User: The target is the universal stress protein from Halolamina pelagica.

Target sequence: MLYRSEQPVFVVPDAAESFAAERLLVPTDGSENAARALPHAAELSRIDGGHVDLLNVIDLAEAGGAFNAGGLSSEFVERLESRGREAVEDAAEELRGHNPDAEVRTAVERADAAGSVADRIRTYVEDEGVDAVVMGSHGRSNLRRTLLGSVASNVLRGVDVPVLVAVRDGQ

Starting minibinder: MMRVTITIYEKDGKRFARFTAIEDENVVIEVFVKLPSEEVSAETIRAALQIIAKLSGGVEIVITLSEDEEEE

Folding the sequences together gives this model.
């Protein structure tokens, strides 16, 4: 028995006009947790023929903790940008493996010293007209609660679109 | 058959809805939505359910409502 008590059955209405998931955002840092979102994003994009935006946000404050007294060298920043580009390109390759017809955009952006990674994601959602954010989880505590990282928690507080959290691979 | 549990909770003075999709006793997907007011709007519920339905291939969804929870 998977039900808790007497359960109403809902017919899910067709909301294509009001919500079509035409542009999805997958924040990615190249981690396996972030990669767990890709099968779900690919599947959703297949159904609606939508776009998937893969975004890496470079967290200069976290990356440059040792350099806070004098700023960051251009060589160091270029290295971070190269890693970010590699992460989104790897994610794009994986996404296309799940859905070869997906229309994929990649972006690497910086979080300002005054801003956060989550703030940059929120701004991207607003600027690009993102319909939903798809993120990976940090796992589940005893299969009862999804562990949200600080970025996912802050994104959820700042955006007005649904945030889908992948609990396990969508295979 | 996919079952969806909707949990309303508060974190840091803001209210959220968590839609937990369960298939064969396993949690597959969770969708989180920030509530712009004190109630879950029909549009917000519709959007979250449409995401889940599209990913599940349109199977019948049975919804369970839960009391507020505190997130750790």
């Amino acid at each position: 028995m998977l039900y808790r008590s007497e359960q109403p059955v809902f017919v899910v209405p067709d909301a294509a006009e009001s919500f079509a998931a035409e542009r999805l955002l997958v924040p990615t840092d190249g981690s396996e947790n972030a990669a767990r979102a890709l099968p779900h994003a690919a599947e959703l994009s297949r159904i609606d023929g939508g776009h998937v935006d893969l975004l890496n946000v470079i967290d200069l404050a976290e990356a440059g903790g040792a350099f806070n007294a004098g700023g960051l060298s251009s060589e160091f920043v270029e290295r971070l940008e190269s890693r970010g580009r590699e992460a989104v390109e790897d994610a794009a390759e994986e996404l296309r493996g799940h859905n070869p017809d997906a229309e994929v955009r990649t972006a690497v952006e910086r979080a300002d010293a005054a801003g956060s990674v989550a703030d940059r994601i929120r701004t991207y959602v607003e600027d690009e007209g993102v319909d939903a954010v798809v993120m990976g989880s940090h796992g589940r505590s005893n299969l009862r609660r999804t562990l949200l990282g600080s970025v996912a928690s802050n994104v959820l507080r700042g955006v007005d679109v649904p945030v889908l959290v992948a609990v396990r691979d969508g295979q | 058959m996919m079952r969806v549990t909707i949990t309303i909770y508060e974190k840091d003075g803001k209210r959220f809805a968590r839609f937990t999709a369960i298939e064969d006793e396993n949690v597959v997907i969770e969708v989180f939505v920030k509530l712009p007011s004190e109630e879950v709007s029909a549009e917000t519920i519709r959007a979250a359910l449409q995401i889940i339905a599209k990913l599940s291939g349109g199977v019948e969804i049975v919804i369970t409502l839960s009391e507020d929870e505190e997130e750790e």

All structures here are computed, and every effect on binding is a judgment drawn from a predicted interface, not a measurement.

What do F32K, K34L, K54R and I61V do together?

Reply: They are predicted to diminish binding. Neither this variant nor the start docks convincingly, so contacts cannot say why.

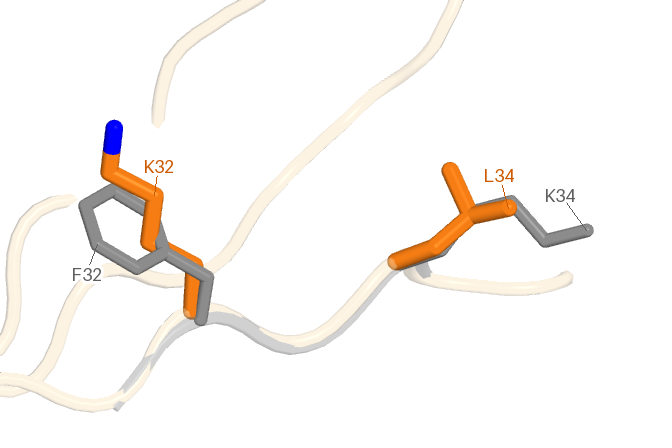
F32K and K34L, with the old binder laid onto the new pose, old side chains gray, new ones orange and no target residue (blue in close-ups) near enough to draw. These views use one predicted model apiece and draw its polar contacts as dashes; some don't hold up in repeat predictions, and the text doesn't count them.

User: What about A47V, L55M and S66T?

Reply: This set is predicted to destabilize the complex. The binder's placement stays uncertain, leaving the loss unexplained.

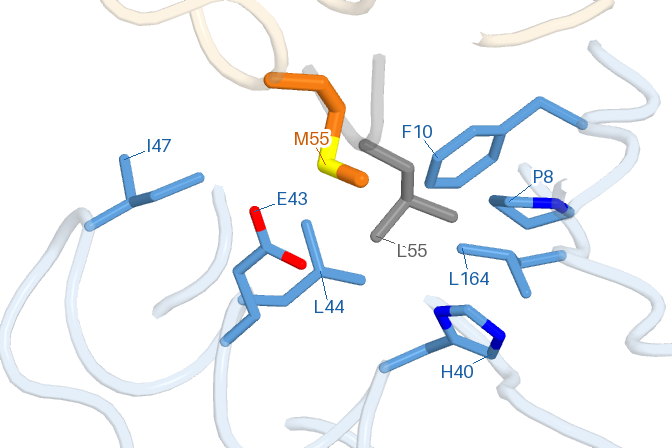
L55M with target residues including His40, Leu44 and Leu164.

User: And R3Y with E30D?

Reply: The pair is predicted to diminish binding, again without a reliable pose to interpret. The start remains the current lead.

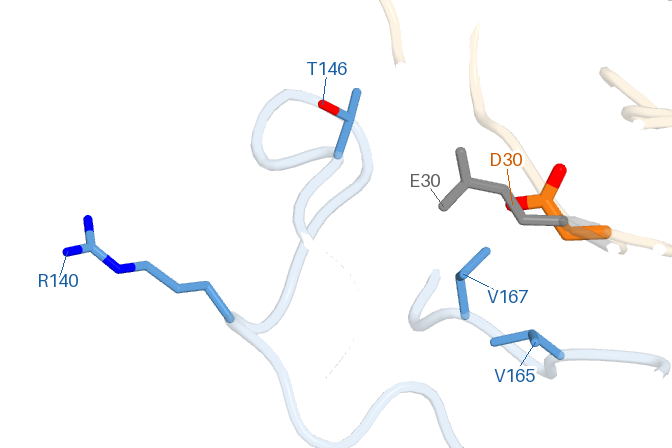
E30D with target Arg140, Thr146, Val165 and Val167.

User: How do N26D, V28T and F32Y fare?

Reply: They are predicted to stabilize the complex, making this the current lead. A defined pose emerges: binder Thr28 and Tyr32, in the third strand, form backbone hydrogen bonds with target Val167 and Val163. Tyr32 also rests against target Leu148, Leu156 and Val165, a hydrophobic patch suited to a ring. Asp26, in a binder loop, makes no lasting contact. No single change can be credited.

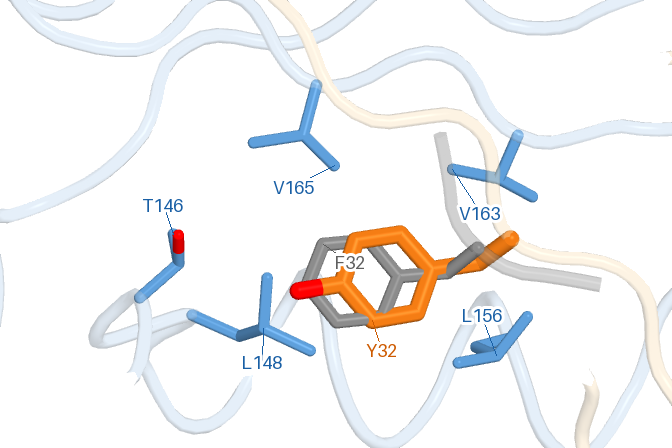
F32Y with target residues including Leu148, Leu156 and Val165.

User: What happens with Y9V and I29W?

Reply: They are predicted to diminish binding. Binder Tyr9 only grazed target Leu156, while Ile29 lay against target His40. The pose becomes unreliable, perhaps because tryptophan is too bulky for the pairing strand.

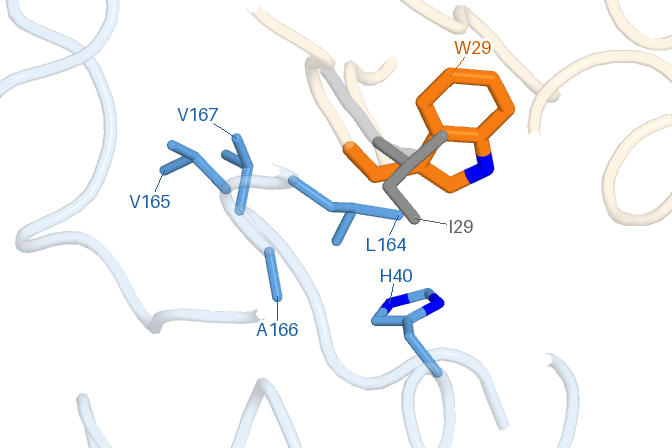
I29W with target residues including His40, Leu164 and Ala166.

User: And K34E, G58Q and T64K?

Reply: This variant is predicted to destabilize the complex severely, and its docking is uncertain. Binder Lys34 had a salt bridge with target Asp160 and a hydrogen bond to the backbone of target Arg157. Glutamate could make neither and might repel Asp160. That seems the likeliest cause, since binder Gly58 and Thr64 had little or no contact.

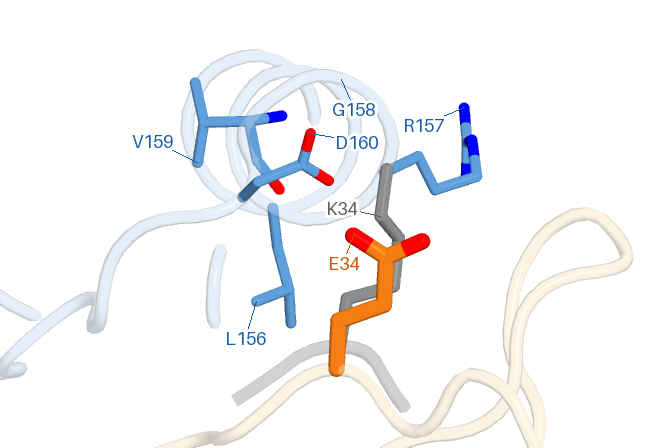
K34E, laid onto the earlier pose, with target residues including Arg157 and Asp160.

User: What do K11E, I22K and V59T do?

Reply: They are predicted to boost binding and join the current lead. None of these positions holds a steady target contact before or after, so the interface offers no explanation.

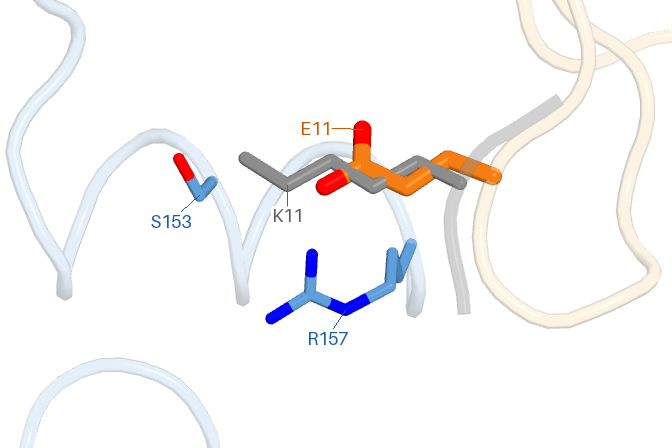
K11E with target Ser153 and Arg157.

User: How about Y32L with L49V?

Reply: The pair is predicted to destabilize the complex. Binder Leu32 keeps the backbone bond and still meets target Leu156 and Val165, but loses Leu148. Val49, on the binder's helix, gains contact with target Val12. Leucine may cover the hydrophobic patch less fully than tyrosine.

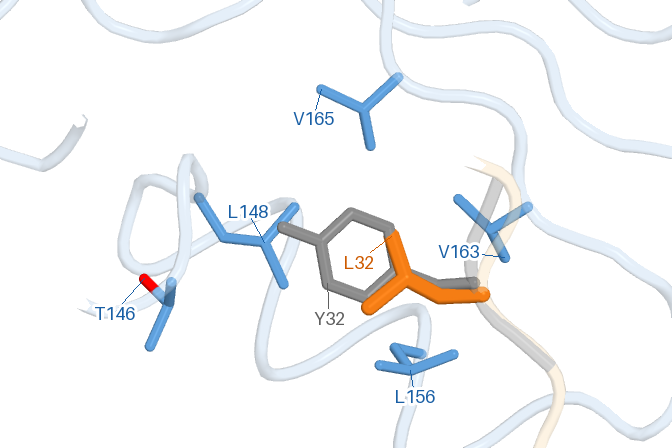
Y32L with target residues including Leu148, Leu156 and Val165.

User: What about E23K, V27T, T44L and R46K?

Reply: Together they are predicted to stabilize the complex, and all carry forward. Binder Lys23, in the second strand, now meets target His40 and forms a salt bridge with target Glu43, which glutamate could not. Leu44 on the binder's helix gains hydrophobic contact with target Pro162. Binder Thr27 gives up valine's packing against target Arg140 and Val167, and binder Lys46 stays marginal. Binder Lys22, Asp26 and Thr28 also gain bonds to target Asp169, so the benefit may be shared.

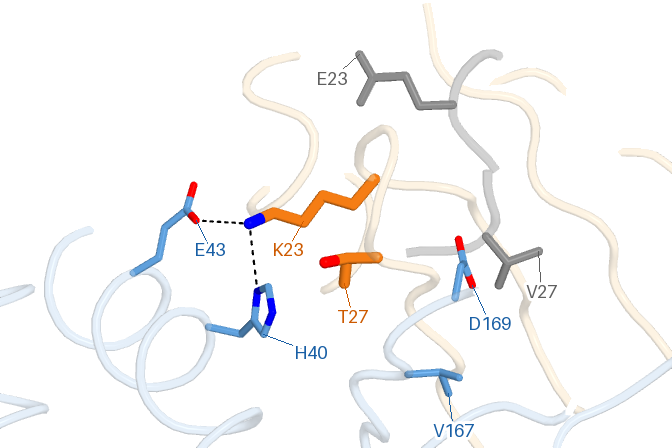
V27T and E23K, with the old binder laid onto the new pose, beside target His40, Glu43, Val167 and Asp169.

User: And T28I, V33A and A42G?

Reply: They are predicted to diminish binding sharply, and no dependable pose survives. Binder Thr28 hydrogen-bonded to target Asp169, which isoleucine's side chain cannot do. Binder Val33 lay against target Pro162, and alanine offers less surface and favors strands less. Binder Ala42 had no steady contact.

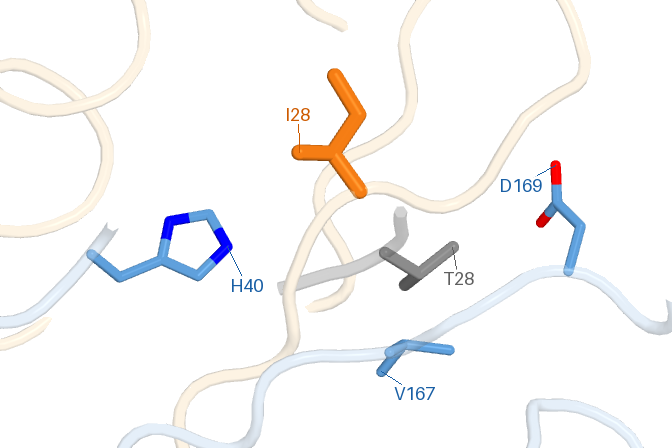
T28I with target His40, Val167 and Asp169.

User: What comes of Y9W, F16L, T27K and A42S?

Reply: This variant is predicted to destabilize the complex. Binder Leu16 meets target Leu156 and Arg157 as phenylalanine did, and the other changed positions have little or no contact. The cost may be indirect: although binder Leu55 gains target Leu164, binder Ile29 loses His40 and Leu164, and binder Asp26 loses its backbone bond to Asp169.

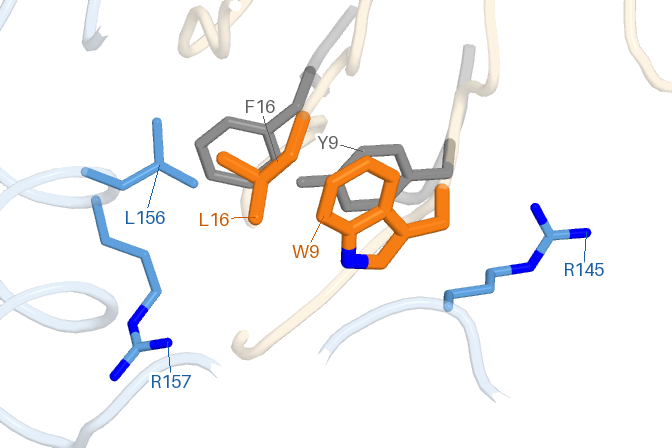
F16L and Y9W with target Arg145, Leu156 and Arg157.

User: How do A47F and I61L do?

Reply: They are predicted to boost binding, giving a new current lead. Ala47 on the binder's helix reached only target Phe19, whereas phenylalanine also spans Ala21, Asp131 and Pro162, plausibly filling spare room. Binder position 61, in the fourth strand, goes from brushing target Phe10 and Val11 to packing and backbone bonding with Val12. The gain comes despite binder Lys23 and Lys54 losing their salt bridges.

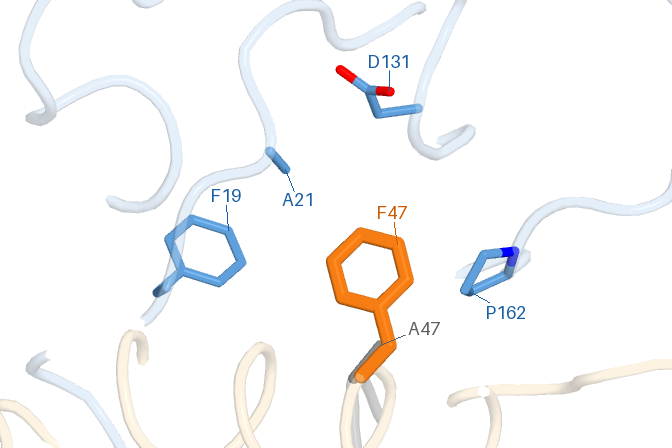
A47F with target Phe19, Ala21, Asp131 and Pro162.

User: What about I29L, E30D and E69L?

Reply: These are predicted to diminish binding. Binder Leu29 keeps target Leu164 and Ala166 but loses His40. Binder Asp30 keeps its hydrogen bonds and gains a salt bridge with target Arg140, yet no longer lies against Val167. Binder position 69 stays clear of the target. The lost packing may outweigh the new contacts, which include binder Lys23 regaining target Glu43.

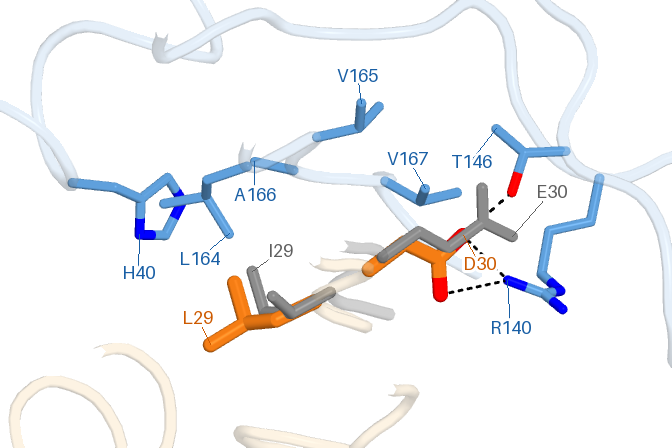
E30D and I29L with target residues including His40, Arg140 and Val167.

User: And K14D, V33N, Q50M and K54G?

Reply: They are predicted to destabilize the complex greatly. Binder Lys54 lay against target Phe19 and Leu44 and bonded to Arg46's backbone; glycine merely brushes target Ile47 and may loosen the helix. Binder Met50 trades a hydrogen bond with target Ser18 for contact with Val12. Binder Asn33 puts a polar group against target Pro162, while neighboring Lys34 loses its bonds to target Val159 and Asp160. Binder position 14 stays peripheral. Several of these losses probably add up.

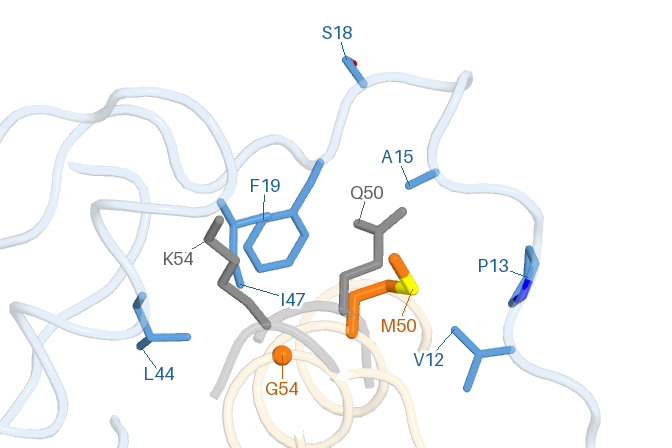
Q50M and K54G with target residues including Ser18, Phe19 and Leu44.

User: What do K14E and L55V do?

Reply: The pair is predicted to boost binding and is kept. Binder Val55 retains target His40 and Leu44 and exchanges Glu43 for Leu164, a better match for a hydrophobic side chain. Binder Glu14 only skims target Arg157, as lysine did. Elsewhere, binder Thr59 gains backbone bonds with target Asp14 and Ala15, while binder Lys34 loses its bond to Val159. The smaller valine may let the helix settle closer.

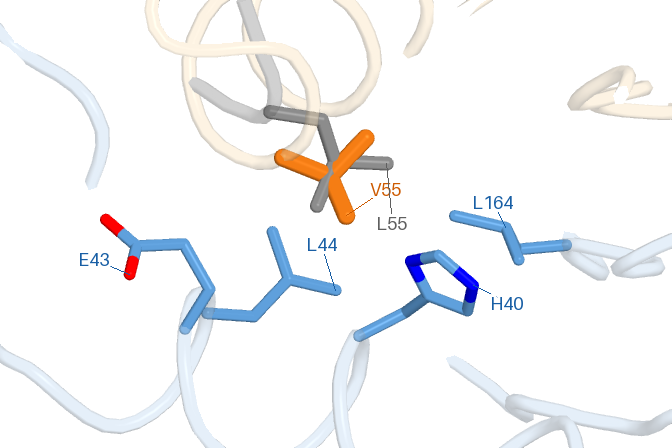
L55V with target His40, Glu43, Leu44 and Leu164.

User: Which design is best overall?

Reply: That last variant, which has a confidently modelled interface and is predicted to bind far better than the start.

Final sequence: MMRVTITIYEEDGERFARFTAKKDEDTTIEVYVKLPSEEVSAELIKFALQIIAKVSGGTELVITLSEDEEEE

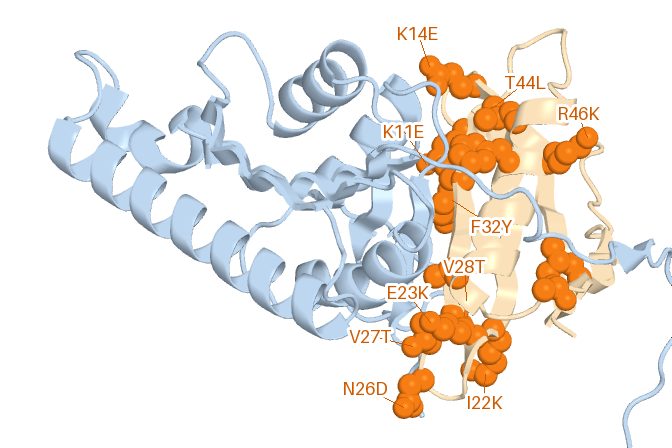
The final complex, target pale blue and binder pale orange, with side chains that differ from the start as orange spheres.

User: What does this target want from a binder?

Reply: The predictions favor backbone pairing with two target strands: binder Thr28, Glu30 and Tyr32 with target Val167, Val165 and Val163, and binder Leu61 and Ile63 with target Val12 and Phe10.

Along the binder's third strand, they favor a small hydrogen-bonding side chain at 28, isoleucine at 29, glutamate's reach at 30, tyrosine over the hydrophobic patch at 32, valine at 33 and lysine near target Asp160 at 34. On its helix, they favor hydrophobic Leu44, Phe47, Ile51 and Val55 against the surface formed by target Phe19, Leu44, Pro162 and Leu164, with a long lysine at binder position 54. At the rim, binder Lys22 complements target Asp169, and binder Lys23 meets target His40.

They disfavor, on the binder, tryptophan at 29, losing the hydroxyl at 28, a small or polar residue at 33, a negative charge at 34, glycine at 54 and trading packing for a salt bridge. Every variant combines changes, so each of these preferences is an inference.